# Substitutions in a minibinder against a Bacteroidota HPt domain-containing protein

The target is an HPt domain-containing protein from Bacteroidota.

Target sequence: MTRITDLTFLKTFTGDNSDKMKKYMNMFIQHCPGQLDLMNNHLQSQNYDALRATAHALKPQITYMGIKQGEDLIKGIEHRAGNKEEVEKLPVLLNEFSDICRKAIEELRQEAS

Starting binder sequence: MKIFKILSDAFSKALDKVKEILREALKKAGFSEEERKEIVDQVEYKAKMKFMTLSLKIYKLLKKLKKQ

Computed backbone of the complex, before any changes:
């Protein structure tokens, strides 16, 4: 049972207010899947600038939810898309990132219910 | 770190006020209840994303100042 999320920062940020914590967790739960879909579409279109921008915009939520494994992956996606380096690795990185996010969402749903 | 609770509380209060002003303006402009909710929800989401980014920048700055 290895935890994907670490809510220490969110607790500090909200002053451990349960209602505020749930609102931020639900924001990630509701919006992250759409962002993953956008990233996949950008990758399939070879639109690396849009992929970088989408990855960059998602990073604050990854950090807020304490998804440490996701931080390294999203940084790797952002770097490669932005510099157009090792782009052949992007599909695997995005799949791994997507899997981490889906596991995080499941943990957060239980924390927010 | 009490400064982040202060910032979070201040942001929440400011956002609530903005949402009320926006709802009233949209009502006067003739938007339906469903349209007003959708627009207010989008504004709230975007505002929270921007606040999350700002607060992380402040957190990094405070950590750098403590490491001097």
């Amino acid at each position: 049972m290895t935890r994907i999320t670490d809510l220490t920062f969110l607790k500090t940020f909200t002053g451990d207010n349960s209602d505020k914590m749930k609102k931020y967790m639900n924001m990630f739960i509701q919006h992250c899947p759409g962002q993953l879909d956008l990233m996949n579409n950008h990758l399939q279109s070879q639109n690396y600038d849009a992929l970088r921008a989408t990855a960059h915009a998602l990073k604050p939520q990854i950090t807020y939810m304490g998804i440490k494994q996701g931080e390294d992956l999203i940084k790797g996606i952002e770097h490669r898309a932005g510099n157009k380096e090792e782009v052949e690795k992007l599909p695997v990185l995005l799949n791994e990132f997507s899997d981490i996010c889906r596991k995080a969402i499941e943990e957060l749903r239980q924390e927010a219910s | 770190m009490k400064i982040f609770k202060i910032l979070s509380d201040a942001f929440s209060k400011a956002l609530d006020k903005v949402k009320e002003i926006l709802r009233e303006a949209l009502k006067k402009a003739g938007f339906s209840e469903e349209e007003r909710k959708e627009i207010v929800d989008q504004v709230e989401y975007k505002a929270k994303m921007k606040f999350m980014t700002l607060s992380l920048k402040i957190y990094k700055l405070l950590k750098k100042l403590k490491k001097q």

Every structure and binding effect here is a model's prediction, presumably a sensible guess but never a measurement.

## Design 1: Y45R/F51W/M52S

Y45R/F51W/M52S lowers predicted affinity sharply. In the baseline, here the starting binder, Tyr45 rests on target Met27 and His31, Phe51 on target Phe13, and Met52 among target Tyr24, Met27, Pro60, Gln61 and Tyr64. The variant cannot be placed reliably. Losing methionine's nonpolar bulk is a plausible cause, though any of the substitutions could contribute.

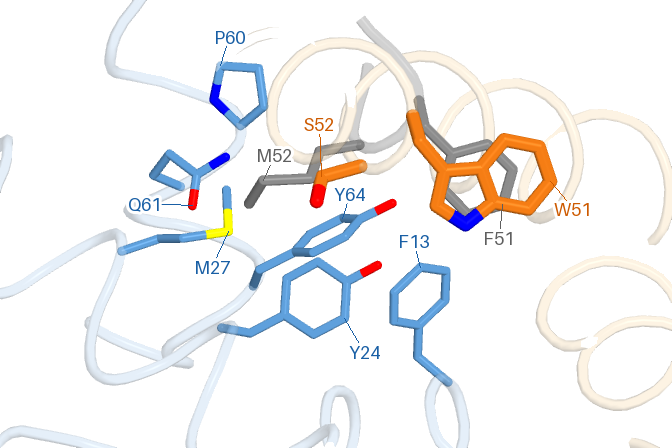
M52S and F51W near target Phe13, Tyr24, Met27 and Tyr64, with old side chains gray, new ones orange and target residues blue. Here and below, any dashes link polar atoms that lie close in one sampled model; some don't hold up in repeat predictions, and the text doesn't count them.

## Design 2: Y45H/M49Q/Y59W

Y45H/M49Q/Y59W underperforms the baseline in silico. It alters the binder's contacts with target Met27 and His31 (Tyr45), Gln61 (Met49) and Phe9 (Tyr59), all along the second helix. The resulting pose is too uncertain to show which change matters.

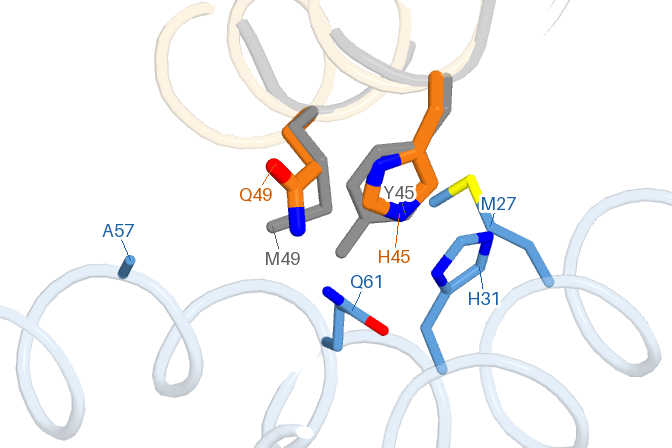
Y45H and M49Q beside target Met27, His31, Ala57 and Gln61.

## Design 3: D9R/Y45H/M52V

With D9R/Y45H/M52V, predicted affinity is about level, and the baseline stays. Binder Arg9 gives up aspartate's salt bridge to target Lys20, His45 finds no lasting partner, and Val52 touches target Phe13, Tyr24 and Tyr64. The binder also shifts, bringing its Met1 and Phe4 against target Thr12, which may offset the losses.

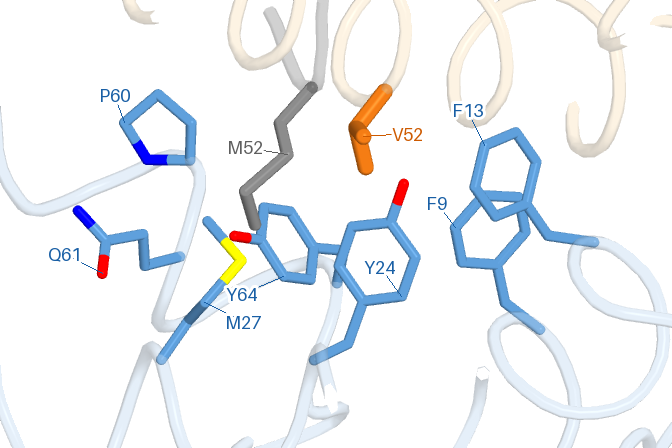
M52V among target residues including Phe13, Tyr24, Met27 and Tyr64.

## Design 4: K48M

K48M raises predicted affinity greatly and becomes the baseline. Binder Lys48 lay only against target Met27, whereas methionine also reaches Lys23 and Tyr24. It probably helps by offering a flexible nonpolar chain while removing a positive charge near target Lys23. That lysine now forms a salt bridge with binder Glu44, although binder Lys19 also comes close.

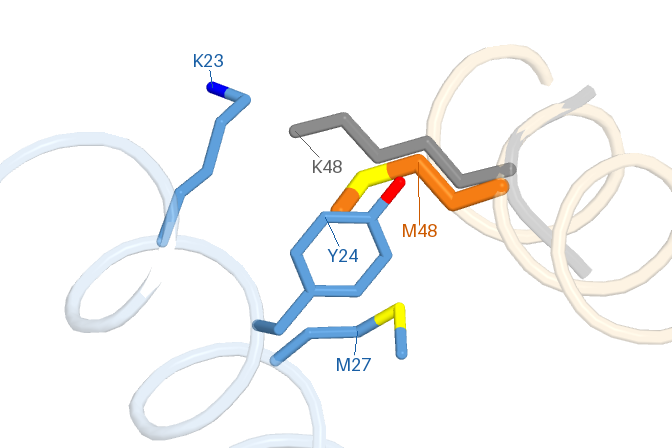
K48M beside target Lys23, Tyr24 and Met27.

## Design 5: Q42E

Q42E leaves predicted affinity essentially unchanged and is not kept. Binder Gln42 only grazes target His31, and glutamate makes no persistent contact, so there seems little to lose at this edge of the interface.

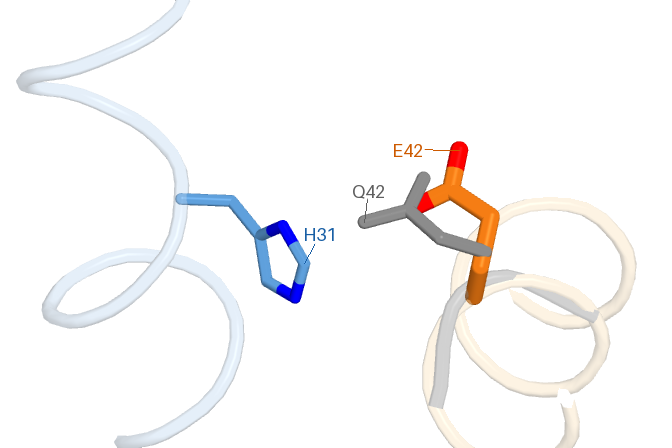
Q42E near target His31.

## Design 6: Y45F/F51L/L56T

Predicted affinity falls steeply with Y45F/F51L/L56T. Without a hydroxyl, binder Phe45 cannot keep tyrosine's hydrogen bond to target Gln61, and it also leaves His31. Position 51 is marginal before and after. Binder Leu56 nestled against target Phe13, Pro60, Thr63 and Tyr64, but the smaller, polar threonine merely brushes Tyr64. Binder Tyr59 loses target Phe9 and Phe13 too, suggesting that this end of the helix loosens.

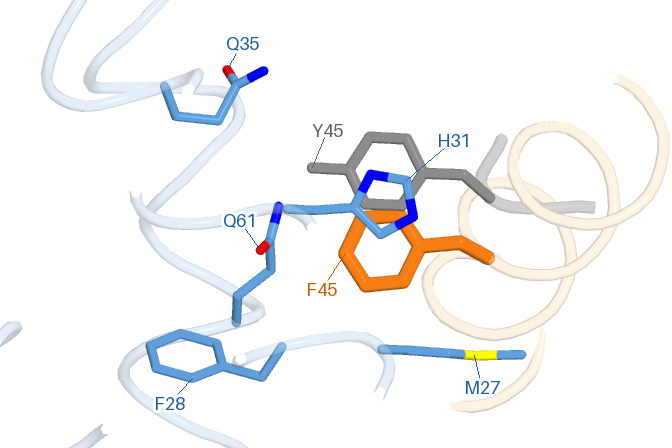
Y45F beside target Met27, Phe28, His31, Gln35 and Gln61.

## Design 7: E38K/F51H/S55N

E38K/F51H/S55N outperforms the baseline in silico and replaces it. Binder position 38 stays clear of the target, and His51, like the phenylalanine before it, only skims target Tyr24 and Tyr64. Asn55 preserves serine's hydrogen bond to target Tyr64 and now leans on Phe13. On the first helix, binder Ser8 gains contact with target Thr14 and hydrogen bonds to Lys20. Asparagine's longer reach may help, but its effect is not isolated.

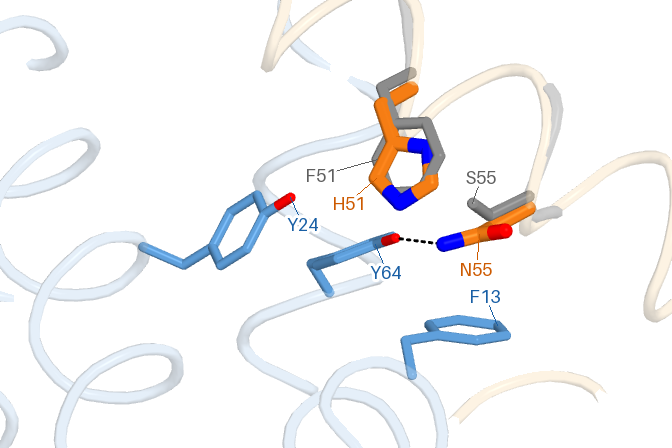
S55N and F51H with target Phe13, Tyr24 and Tyr64.

## Design 8: D16N

D16N performs much like the baseline in silico and is set aside. Neither side chain at this position on the binder's first helix engages the target steadily, which fits the indifference to charge.

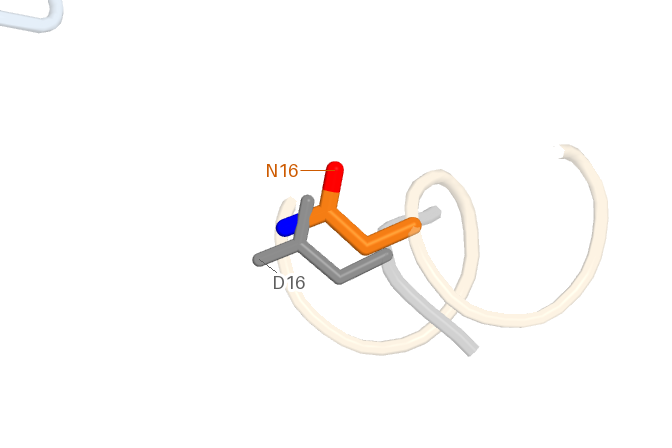
D16N, with no target residue close enough to draw.

## Design 9: M1K/K19E/L56M

Predicted affinity is far lower for M1K/K19E/L56M. Binder position 1 remains peripheral, and Glu19 removes a positive charge near target Lys23 without forming a salt bridge. Met56 retains target Phe13, Thr63 and Tyr64 but loses Pro60. A branched side chain may fit there better, though these modest contact changes do not fully explain the drop.

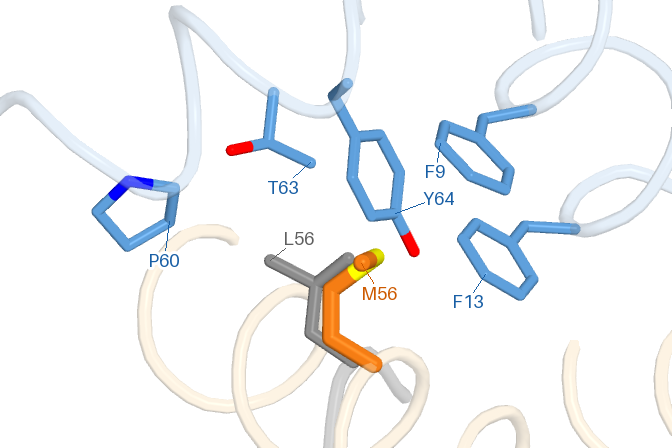
L56M with target Phe9, Phe13, Pro60, Thr63 and Tyr64.

## Design 10: S8W/Y45V/M52G

S8W/Y45V/M52G underperforms by a wide margin in silico. Binder Trp8 lies against target Lys20, Lys23 and Tyr24 but forfeits serine's hydrogen bonds. Val45 keeps target His31 and loses Met27, while Gly52 has no side chain to fill methionine's place between target Tyr24 and Tyr64. Added bulk on the first helix apparently cannot make up for these losses.

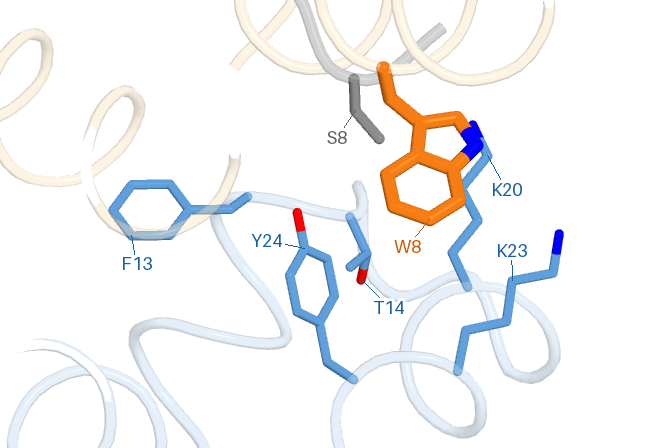
S8W beside target Phe13, Thr14, Lys20, Lys23 and Tyr24.

## Design 11: M48E/M52I/L56V

Predicted affinity holds roughly steady with M48E/M52I/L56V, so the baseline stands. Binder Glu48 keeps methionine's neighbors, adding a salt bridge to target Lys23 and a hydrogen bond to Tyr24. Ile52 retains target Tyr24, Pro60 and Tyr64 but loses Met27 and Gln61, and Val56 preserves leucine's partners. New polar bonds may balance the reduced packing.

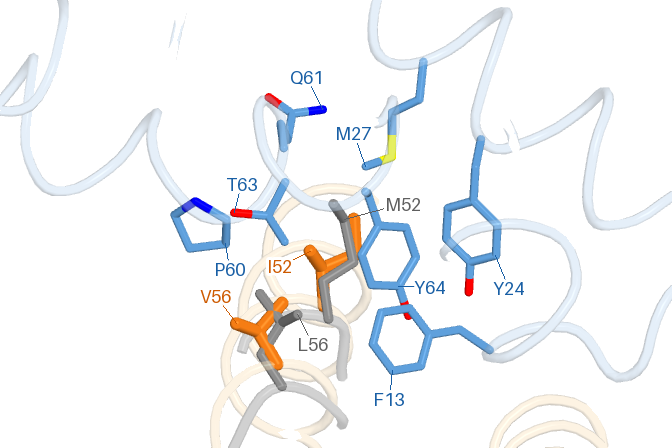
M52I and L56V among target residues including Phe13, Tyr24, Pro60 and Tyr64.

## Design 12: E20K/M49S/Y59F

Predicted affinity increases with E20K/M49S/Y59F, making this the baseline. Binder position 20 has no stable partner either way. Ser49 hydrogen bonds to target Gln61, which methionine simply rested on, and Phe59 keeps target Phe9 and Phe13, suggesting that the ring matters more than the hydroxyl. Binder Tyr45 settles against target Gln61, and binder Asp41 gains a hydrogen bond to target His31. The credit cannot be divided among the substitutions.

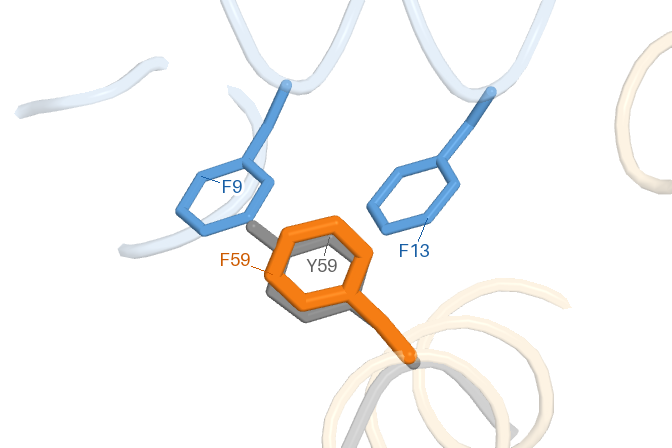
Y59F against target Phe9 and Phe13.

## Design 13: S8Q/D41T/E44V

S8Q/D41T/E44V brings a large decrease in predicted affinity. In the baseline, binder Ser8 hydrogen bonds to target Lys20, Asp41 does so to target Gln30 and His31, and Glu44 pairs with target Lys23. The variant has no dependable pose, hinting that these polar links together help position the helices.

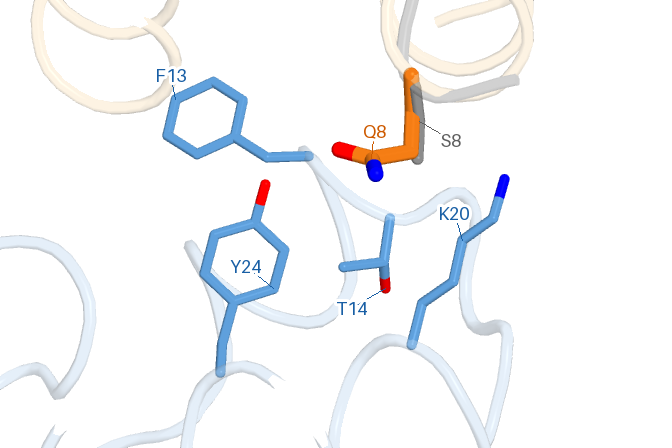
S8Q, laid onto the baseline's pose, near target Phe13, Thr14, Lys20 and Tyr24.

## Design 14: F4R/Q42R/F59L

In silico, F4R/Q42R/F59L underperforms badly. Binder Arg4 still touches target Thr12 and Phe13 and adds Phe9, but puts a charge beside aromatic rings. Arg42 loses glutamine's faint contact with target His31. Leu59 keeps target Phe9 but releases Phe13, as does binder Leu56. Poorer nonpolar coverage of target Phe13 is a likely contributor.

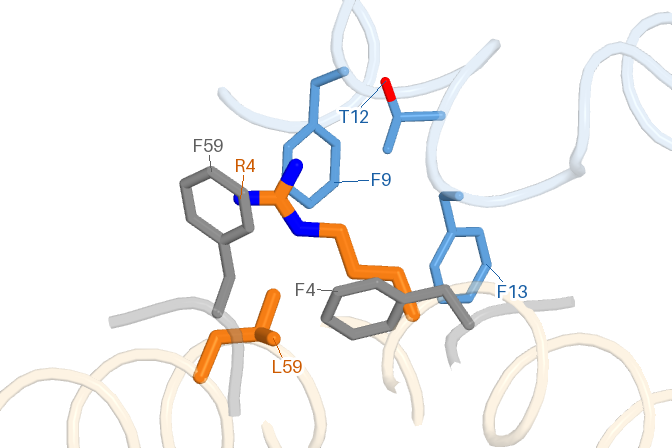
F4R and F59L around target Phe9, Thr12 and Phe13.

## Design 15: K19R/E44D/M52W

For K19R/E44D/M52W, predicted affinity is much lower. Binder Arg19 remains a positive charge near target Lys23, while the shorter Asp44 loses the salt bridge to that lysine. Trp52 trades target Pro60 for Met65, and binder Ser49 loses its hydrogen bond to target Gln61. The acid may be too short, the ring too bulky, or both.

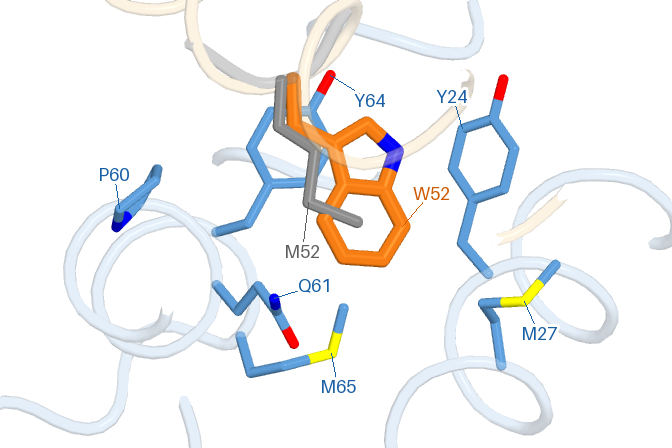
W52 of the M52W substitution among target Tyr24, Met27, Pro60, Gln61, Tyr64 and Met65.

## Design 16: F4S/D9Q/M52I

Predicted affinity decreases steeply with F4S/D9Q/M52I. Binder Ser4 hydrogen bonds to the backbone of target Thr12 and still touches Phe13, but offers no ring. Target Lys20 loses both its salt bridge to binder position 9 and its hydrogen bond to binder Ser8. Ile52 gives up target Gln61. Since design 11 tolerated isoleucine, the first-helix changes are suspect, although Glu48 may have compensated there.

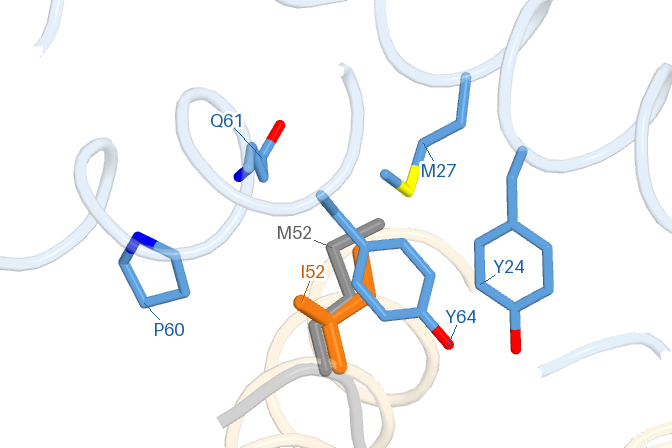
M52I with target Tyr24, Met27, Pro60, Gln61 and Tyr64.

## The final binder

Design 12 is the best overall, with a confidently modelled interface and far higher predicted affinity than the starting binder. It carries E20K/E38K/K48M/M49S/F51H/S55N/Y59F.

Final sequence: MKIFKILSDAFSKALDKVKKILREALKKAGFSEEERKKIVDQVEYKAMSKHMTLNLKIFKLLKKLKKQ

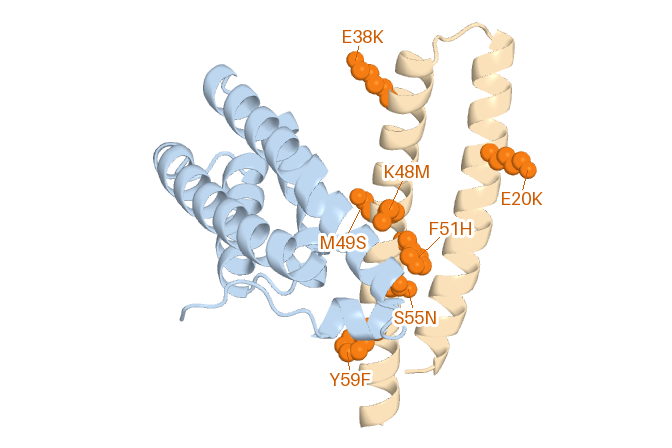
The final complex, with the target pale blue, the binder pale orange and side chains that differ from the start as orange spheres.

## What this target wants

The predictions favor nonpolar coverage of target Phe9, Phe13, Tyr24, Met27, Pro60 and Tyr64. The clearest lesson is at binder position 48, beside target Lys23, where methionine is strongly preferred to lysine and glutamate is tolerated in combination. The other preferences come from grouped substitutions and are less certain.

Binder positions 52 and 56 suit medium-sized hydrophobic side chains, with methionine and leucine retained and valine tolerated at either in some combinations. Positions 4 and 59 favor phenylalanine against target Phe13, and position 45 favors tyrosine, which spans target Met27 and His31 and hydrogen bonds to Gln61.

Around this core, the predictions favor polar partners. Binder Ser8 and Asp9 meet target Lys20, Glu44 meets target Lys23, and Asp41 meets target Gln30 and His31. Binder Ser49 and Asn55 hydrogen bond to target Gln61 and Tyr64, respectively.

The changes to avoid, judging by the designs that fare poorly in silico, are a tiny or very bulky residue at binder position 52, threonine or methionine at 56, loss of the rings at 4 and 59, and removal of several polar links at once. The substitutions tested alone at peripheral positions 16 and 42 make little predicted difference.